# A minibinder against an iron-molybdenum cofactor biosynthesis domain

## The starting design

The target was a dinitrogenase iron-molybdenum cofactor biosynthesis domain-containing protein from Bacillota, possibly a single domain of it.

Target sequence: MKIAVASEGEEVSMHFGHCEGFWIFDLENGKIKDSTFLPNPGHRPGFLPEFLKDKGVDCIISGGMGTSAIELFNSYGIDVITGAEGNATEVAEKYINGTLISSNSPCEKHEHHH

Starting binder, 87 residues: PDYFEGFTEEEKAIIVAGHMILDAPDDETERKLKAAFRKKYPDFDSLARELTARFLRALGDRLIPMPDWFAFEREAAAFFGVEHLLN

The predicted pose of the binder on its target:
Amino acid sequence: MKIAVASEGEEVSMHFGHCEGFWIFDLENGKIKDSTFLPNPGHRPGFLPEFLKDKGVDCIISGGMGTSAIELFNSYGIDVITGAEGNATEVAEKYINGTLISSNSPCEKHEHHH
Amino acid sequence: PDYFEGFTEEEKAIIVAGHMILDAPDDETERKLKAAFRKKYPDFDSLARELTARFLRALGDRLIPMPDWFAFEREAAAFFGVEHLLN
Repeated sequence: MKIAVASEGEEVSMHFGHCEGFWIFDLENGKIKDSTFLPNPGHRPGFLPEFLKDKGVDCIISGGMGTSAIELFNSYGIDVITGAEGNATEVAEKYINGTLISSNSPCEKHEHHH
Repeated sequence: PDYFEGFTEEEKAIIVAGHMILDAPDDETERKLKAAFRKKYPDFDSLARELTARFLRALGDRLIPMPDWFAFEREAAAFFGVEHLLN
């Protein structure tokens, strides 16, 4: 499983299409196995969801995203989490642990894993 | 390079505006952009879709560097009067 976090430096970006790039977290056994930064590749309308899908991304996390873009990512089989803020690695860890507070996270029900 | 060769300035503005909607950081910004674009062109959605398809065929696999794209967004925002919605 791979998670992309739209990022400015080490922080989550509010602007997934205009950000510096994406921290990609590769997961194995529910833990971050590896992380790498992919610079924003440049612009071509509709390109970013395809680019991230080709990288094997299953979920994108951003500070913000509108419904039109969410539907486009979903059409490529990429889940979207919005409303995230703070350090990109910490956000990815919270998502993995089910503790990320965001506008569309199911973890808002206070479920816990041990 | 001229990424919009074969397009008028009006067509360019419409193409760029269509993608600004996709780049919107939230539904409020998306809604405000759509409202402004549809005010100027009531058929904006179909017009932008058709022009974008033509643009993508002409562009091929090329990617526009982000600084160039930011400049195009500023120009389109001025054309539609939505500079205040750029972040």

The binder met three stretches of the target. Helix 1 and its following loop lay against target H15, H18, H43, P45 and M65 to S68, while helix 2 hydrogen-bonded to target T67 and S68. Helix 3, the next loop and helix 4 surrounded the target loop from N40 to F47, with helix 4 also reaching target H18.

All structures and binding effects here came from computation, not measurement. Each trial altered the working design, the best-ranked sequence at that point. Changes always refer to binder residues.

## Helices 2 to 4 and the target loops

Trial 1 made L56->F/R62->K. In helix 3, L56 rested against target R44 and P45, while the loop residue R62 grazed target H43 and R44. The variant's predicted affinity fell below that of the working design, and it was dropped. F56 touched only P45, K62 only grazed R44, and binder I64 lost its packing against target H43. A rigid ring may fit here less well than leucine.

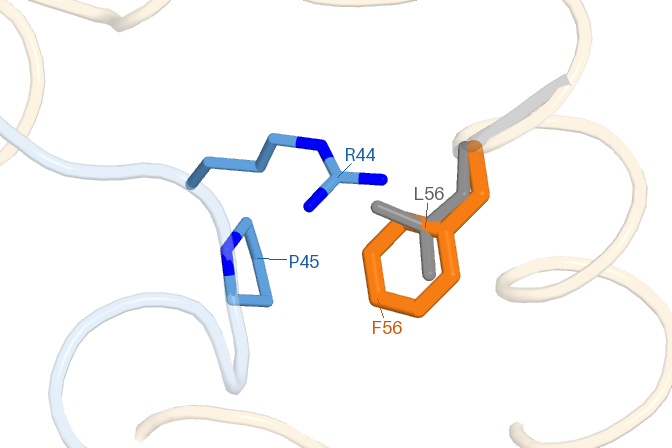
L56->F beside target R44 and P45, with the old side chain in gray, the new one in orange and target residues in blue. Only one of the repeated predictions is pictured each time, with dashes for its possible hydrogen bonds; some don't hold up in repeat predictions, and the text doesn't count them.

Trial 2 made E30->K in helix 2, where the glutamate hydrogen-bonded to the backbone of target T67 and S68 and to the S68 side chain. Predicted affinity stood far below that of the working design, which was retained. The variant could not be placed reliably. A carboxylate can accept hydrogen bonds from backbone amides at the start of a helix, and lysine cannot, which probably explains the loss.

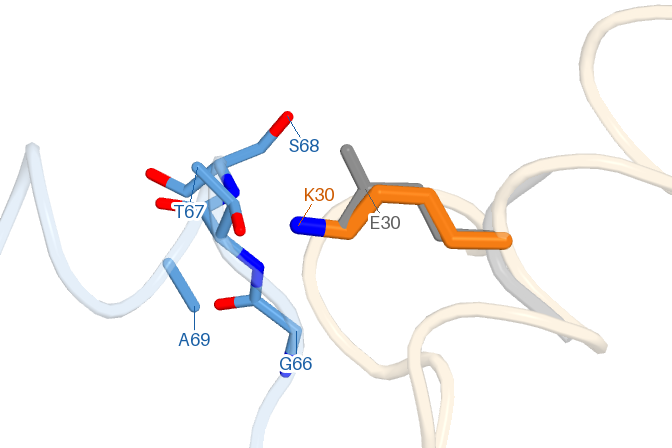
E30->K near target G66 to A69, with the variant overlaid on the earlier design's pose.

Trial 3 made E30->K/F55->L, replacing the same glutamate and a helix 3 ring that lay against target P45. Per the model, the pair sharply lowered affinity and was discarded. Again no dependable pose emerged. Since E30->K did this alone, little could be learned about L55.

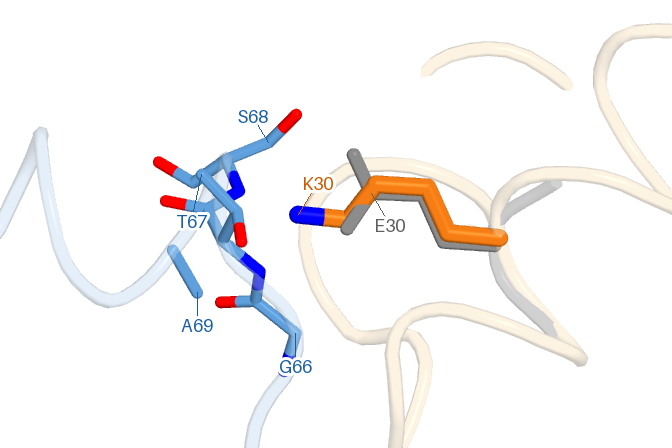
E30->K superimposed on the earlier design's pose, beside target G66 to A69.

Trial 4 made G60->E/F70->N. The backbone of loop residue G60 hydrogen-bonded to target R44, and F70 in helix 4 leaned on target H18. The variant's expected affinity sank below the working design's, so it was set aside. E60 found no steady partner, and N70 bonded to target H43 instead of touching H18. Binder F55 and L56 lost their target packing, which the new polar contacts apparently did not repay.

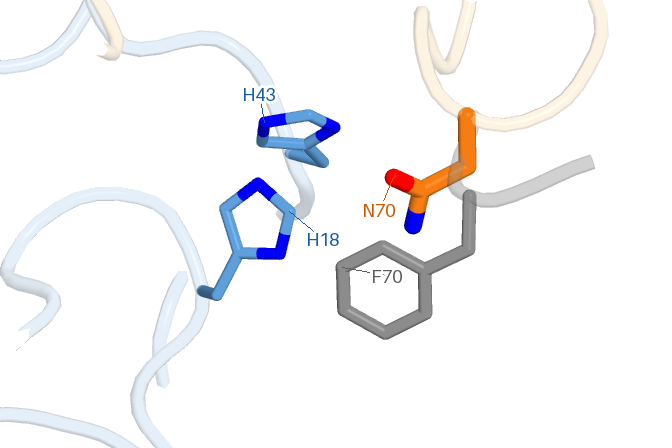
F70->N with target H18 and H43.

## Helix 1 and the residues around target H43 to P45

Trial 5 made D23->Y/D26->S. D23 in helix 1 hydrogen-bonded to target H18, and loop residue D26 brushed target M65 and G66. Computed affinity stood above that of the working design, and the variant replaced it. Y23 gave up the H18 bond but settled against target F16, G17 and H43, while S26 remained peripheral. Binder T52 reached target P45, and the binder D61 backbone bonded to target R44. Burial of the aromatic ring was a plausible source of the gain, although it was not tested separately.

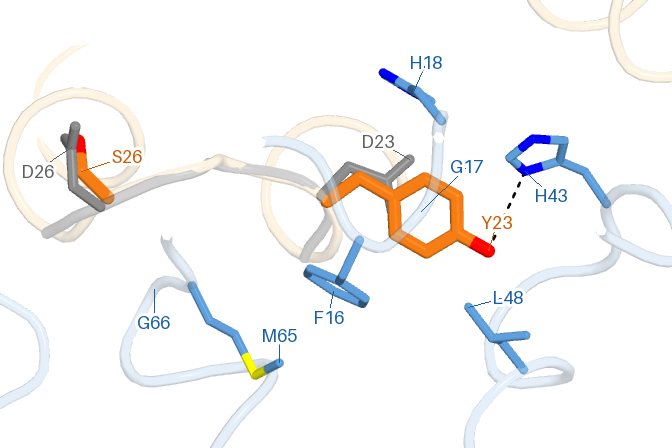
D23->Y/D26->S with target F16, G17, H18, H43, L48, M65 and G66.

Trial 6 made E28->M/L56->F. E28 in helix 2 had no steady target contact, and L56 still lay against target R44 and P45. The model predicted a steep loss of affinity, and neither change was kept. No reliable pose remained to explain it, although the result fitted the earlier suspicion about F56.

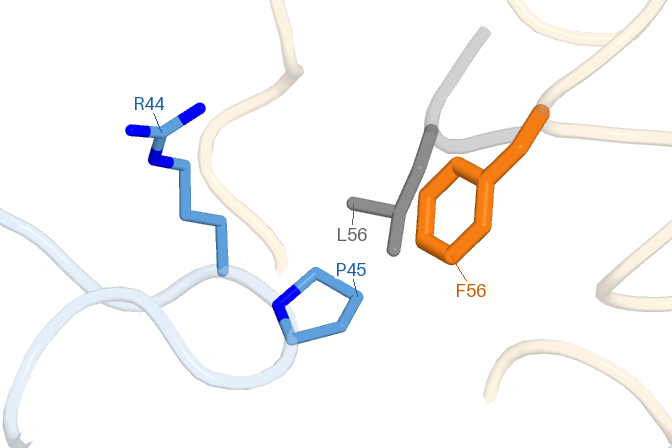
L56->F next to target R44 and P45.

Trial 7 made Y23->R/T52->D. Y23 covered target F16, G17 and H43, and T52 in helix 3 touched target P45. The variant's predicted affinity dropped far below the working design's, and it was rejected. Its placement was uncertain. Both changes put charge against largely nonpolar surfaces, so either could have been responsible.

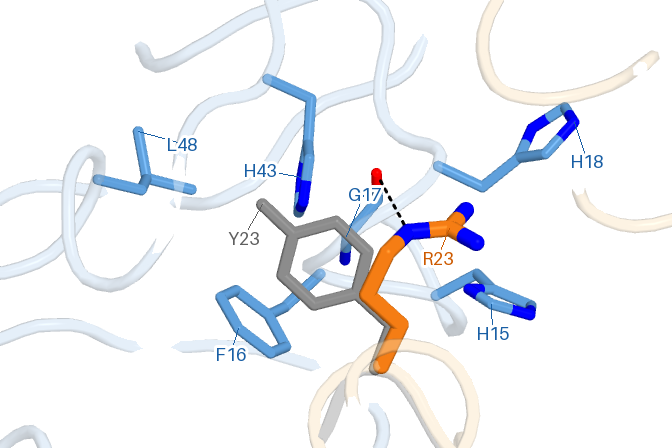
Y23->R among target H15 to H18, H43 and L48.

Trial 8 made R62->M, at a loop position that only skimmed target R44. Modelled affinity stood far below that of the working design, which stayed in place. No trustworthy pose was found. So faint a contact did not explain the loss; the arginine may have supported the binder's own loop.

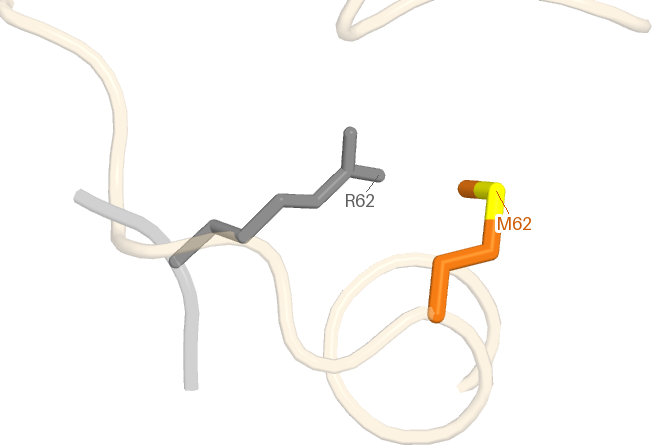
R62->M, with the variant overlaid on the earlier design's pose and no target residue near enough to draw.

Trial 9 made H19->E in helix 1, where the histidine now touched only target P45. Per the model, the change raised affinity, and it joined the working design. E19 kept the P45 contact, lay along target H43 and hydrogen-bonded to it. Glutamate probably suited the site because its carbon chain could pack while its carboxylate reached the imidazole.

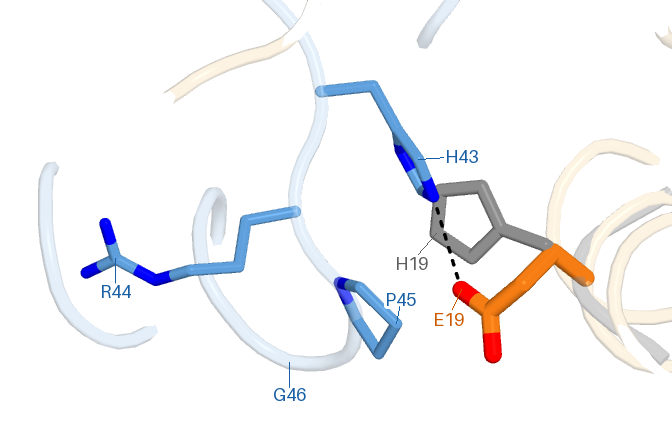
H19->E beside target H43 to G46.

## Helix 3, its loop and the flanking hydrogen bonds

Trial 10 made E30->K/L59->F. E30 bonded to target T67 and S68, and L59 in helix 3 rested on target R44. The variant's predicted affinity fell far below the working design's, and it went no further. F59 still touched R44. K30 bonded to S68 but lost the hydrogen bonds to the target backbone, again suggesting that these mattered.

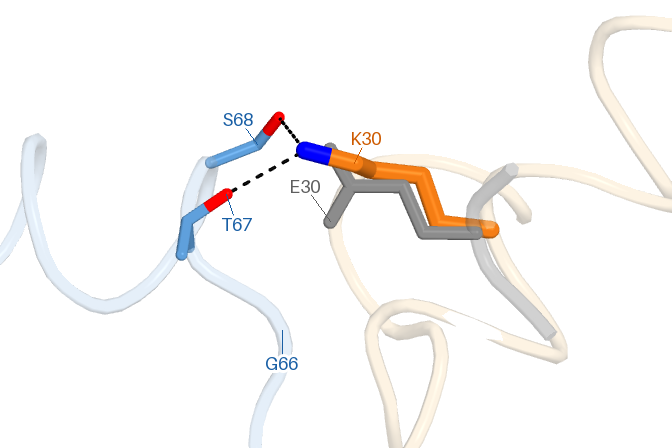
E30->K facing target G66, T67 and S68.

Trial 11 made A58->K/L59->M in helix 3. A58 had no steady target contact, whereas L59 lay against target R44. Expected affinity stood above that of the working design, and both changes were carried forward. K58 made no lasting contact, and M59 only grazed R44. Elsewhere, binder E19 bonded to the backbone of target G46, and binder Y23 touched target L48 and bonded to its backbone. The benefit may therefore have been indirect, through better seating of helix 1.

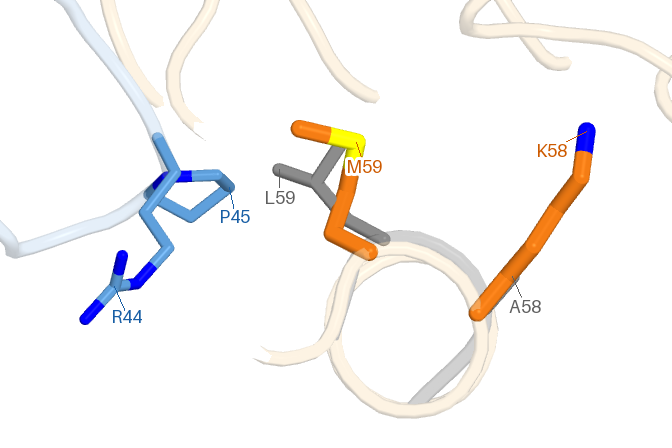
A58->K/L59->M near target R44 and P45.

Trial 12 made L63->H/E73->S. Loop residue L63 nestled among target P41, G42, R44 and F47, and E73 in helix 4 hydrogen-bonded to target H18. In the model, the pair greatly reduced affinity and was abandoned. H63 kept the same neighbours, S73 no longer reached H18, and helix 1 lost its bonds to target G46 and L48. A polar ring in a mostly nonpolar pocket probably added to the cost of those missing bonds.

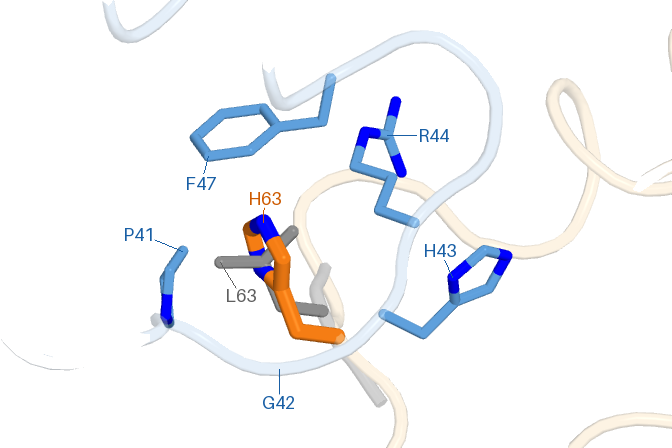
L63->H amid target P41 to R44 and F47.

## The outer loop and helices 1, 2 and 4

Trial 13 made P25->S/D68->T. P25, in the loop after helix 1, touched target H15 and shared a backbone hydrogen bond with target M65. D68 in helix 4 had no steady partner on the target. The variant's computed affinity slipped below the working design's, and it was not adopted. S25 preserved the backbone bond but lost H15, and T68 stayed unengaged. Proline may have provided both packing and loop rigidity.

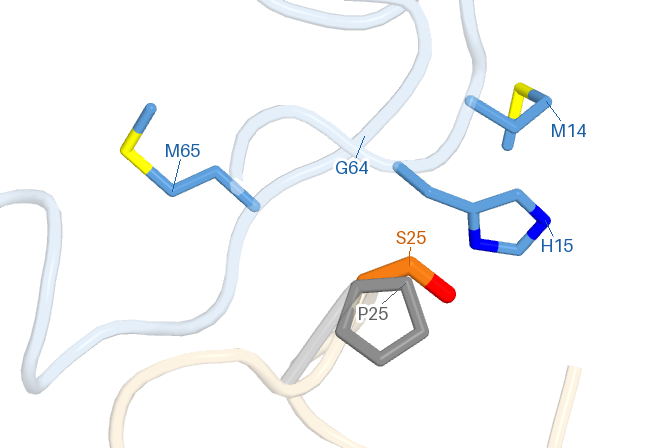
P25->S with target M14, H15, G64 and M65.

Trial 14 made E28->H/E73->N. E28 lacked a steady target contact, while E73 bonded to target H18. Predicted affinity stood below that of the working design, which was left unchanged. H28 gained no contact, and N73 merely brushed H18. Like serine, asparagine probably lacked the reach and charge for this bond.

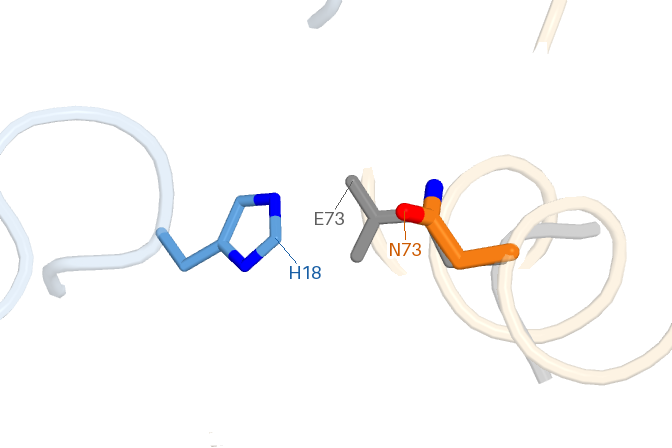
E73->N opposite target H18.

Trial 15 made Y23->W/E30->A. Y23 lay against target F16, G17, H43 and L48 and hydrogen-bonded to H15 and L48, while E30 held target T67 and S68. Per the model, the pair lowered affinity, so it was discarded. W23 retained most of the packing but none of the hydrogen bonds, and A30 lost hold of the target. The decline was milder than in the K30 variants, hinting that positive charge there carried an extra cost.

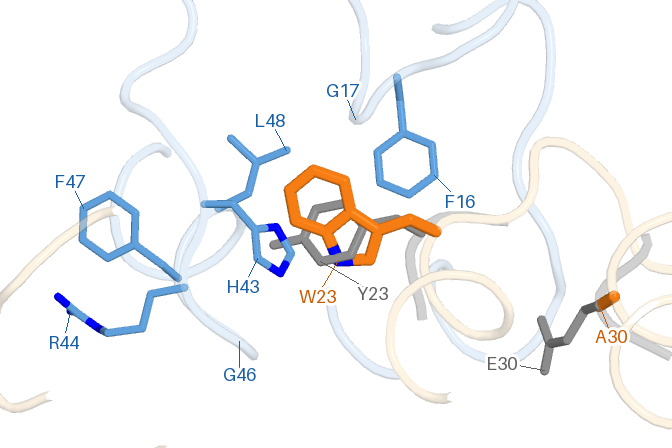
Y23->W/E30->A, with target F16, G17, H43, R44 and G46 to L48 drawn.

## The pocket and ridge of the target's central loop

Trial 16 made L56->F/G60->D. L56 touched target R44 and P45, and G60 now only skimmed R44. The variant's modelled affinity sank below the working design's, and it was dropped. F56 again kept only P45, and D60 formed no salt bridge with R44. Helix 1 lost its bonds to target G46 and L48, suggesting that the added bulk shifted the binder.

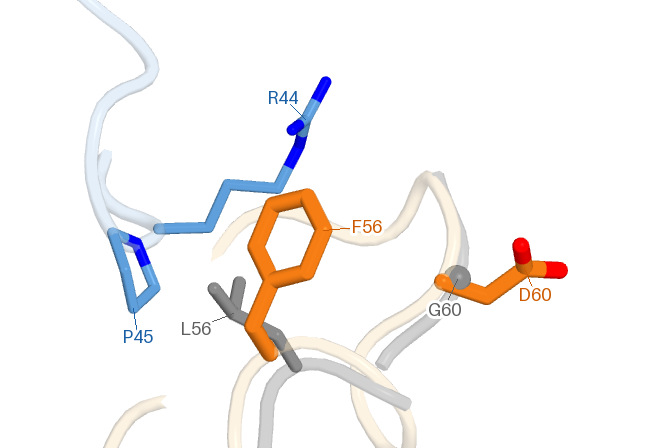
L56->F/G60->D alongside target R44 and P45.

Trial 17 made E19->D/L63->P. E19 engaged target H43, P45 and G46, and L63 occupied the pocket of target P41, G42, R44 and F47. Predicted affinity stood far below that of the working design, which was kept. D19 maintained the hydrogen bonds but stopped packing against H43, while P63 traded R44 for H43. Binder R62 also lost its backbone bond to target R44, so proline may have distorted the loop, although the shorter acid could have contributed.

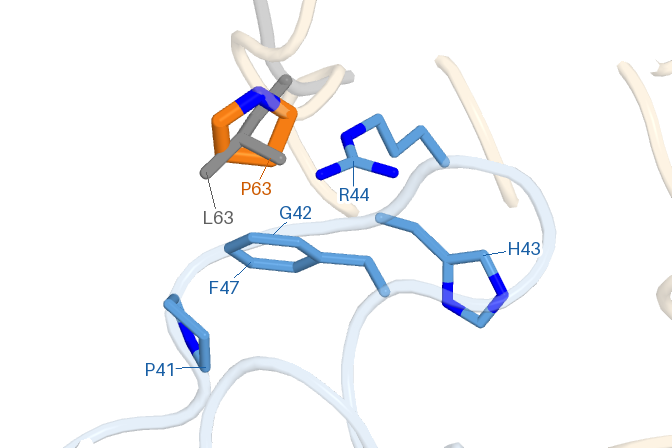
L63->P within reach of target P41 to R44 and F47.

## What the target wants from a binder

The best design came from trial 11 and carried H19->E/D23->Y/D26->S/A58->K/L59->M. It had a confidently modelled interface and a predicted affinity far above that of the start.

Final binder: PDYFEGFTEEEKAIIVAGEMILYAPSDETERKLKAAFRKKYPDFDSLARELTARFLRKMGDRLIPMPDWFAFEREAAAFFGVEHLLN

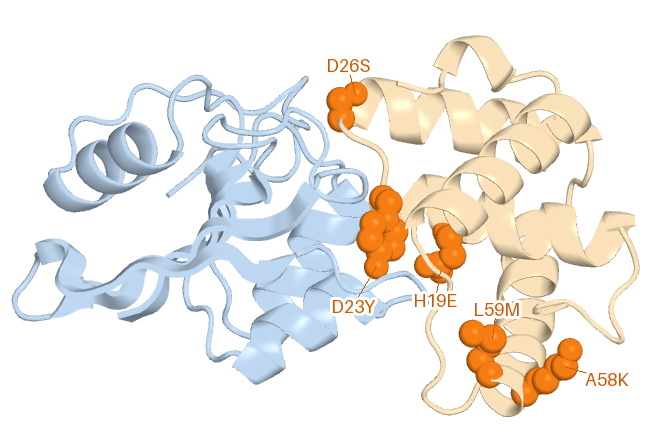
The final complex, with the target in pale blue, the binder in pale orange and side chains that differ from the start as orange spheres.

The predictions favored glutamate at three binder positions: 19 for target H43 and G46, 30 for the backbone of target T67 and S68, and 73 for target H18. They favored tyrosine at 23, with its ring against target F16, G17 and H43 and its hydroxyl reaching the backbone of target L48. Leucine appeared to suit 56, over target R44 and P45, and 63, beside target P41 and F47. Binder P25, A24 and I64 supplied backbone hydrogen bonds to target M65, G66 and H43, respectively.

The clearest predicted penalties came from lysine at 30 and from methionine in place of R62, each tested alone. Paired changes also argued, less firmly, against phenylalanine at 56, acids at 60, histidine or proline at 63, shorter side chains at 73, and the loss of P25, Y23 or F70.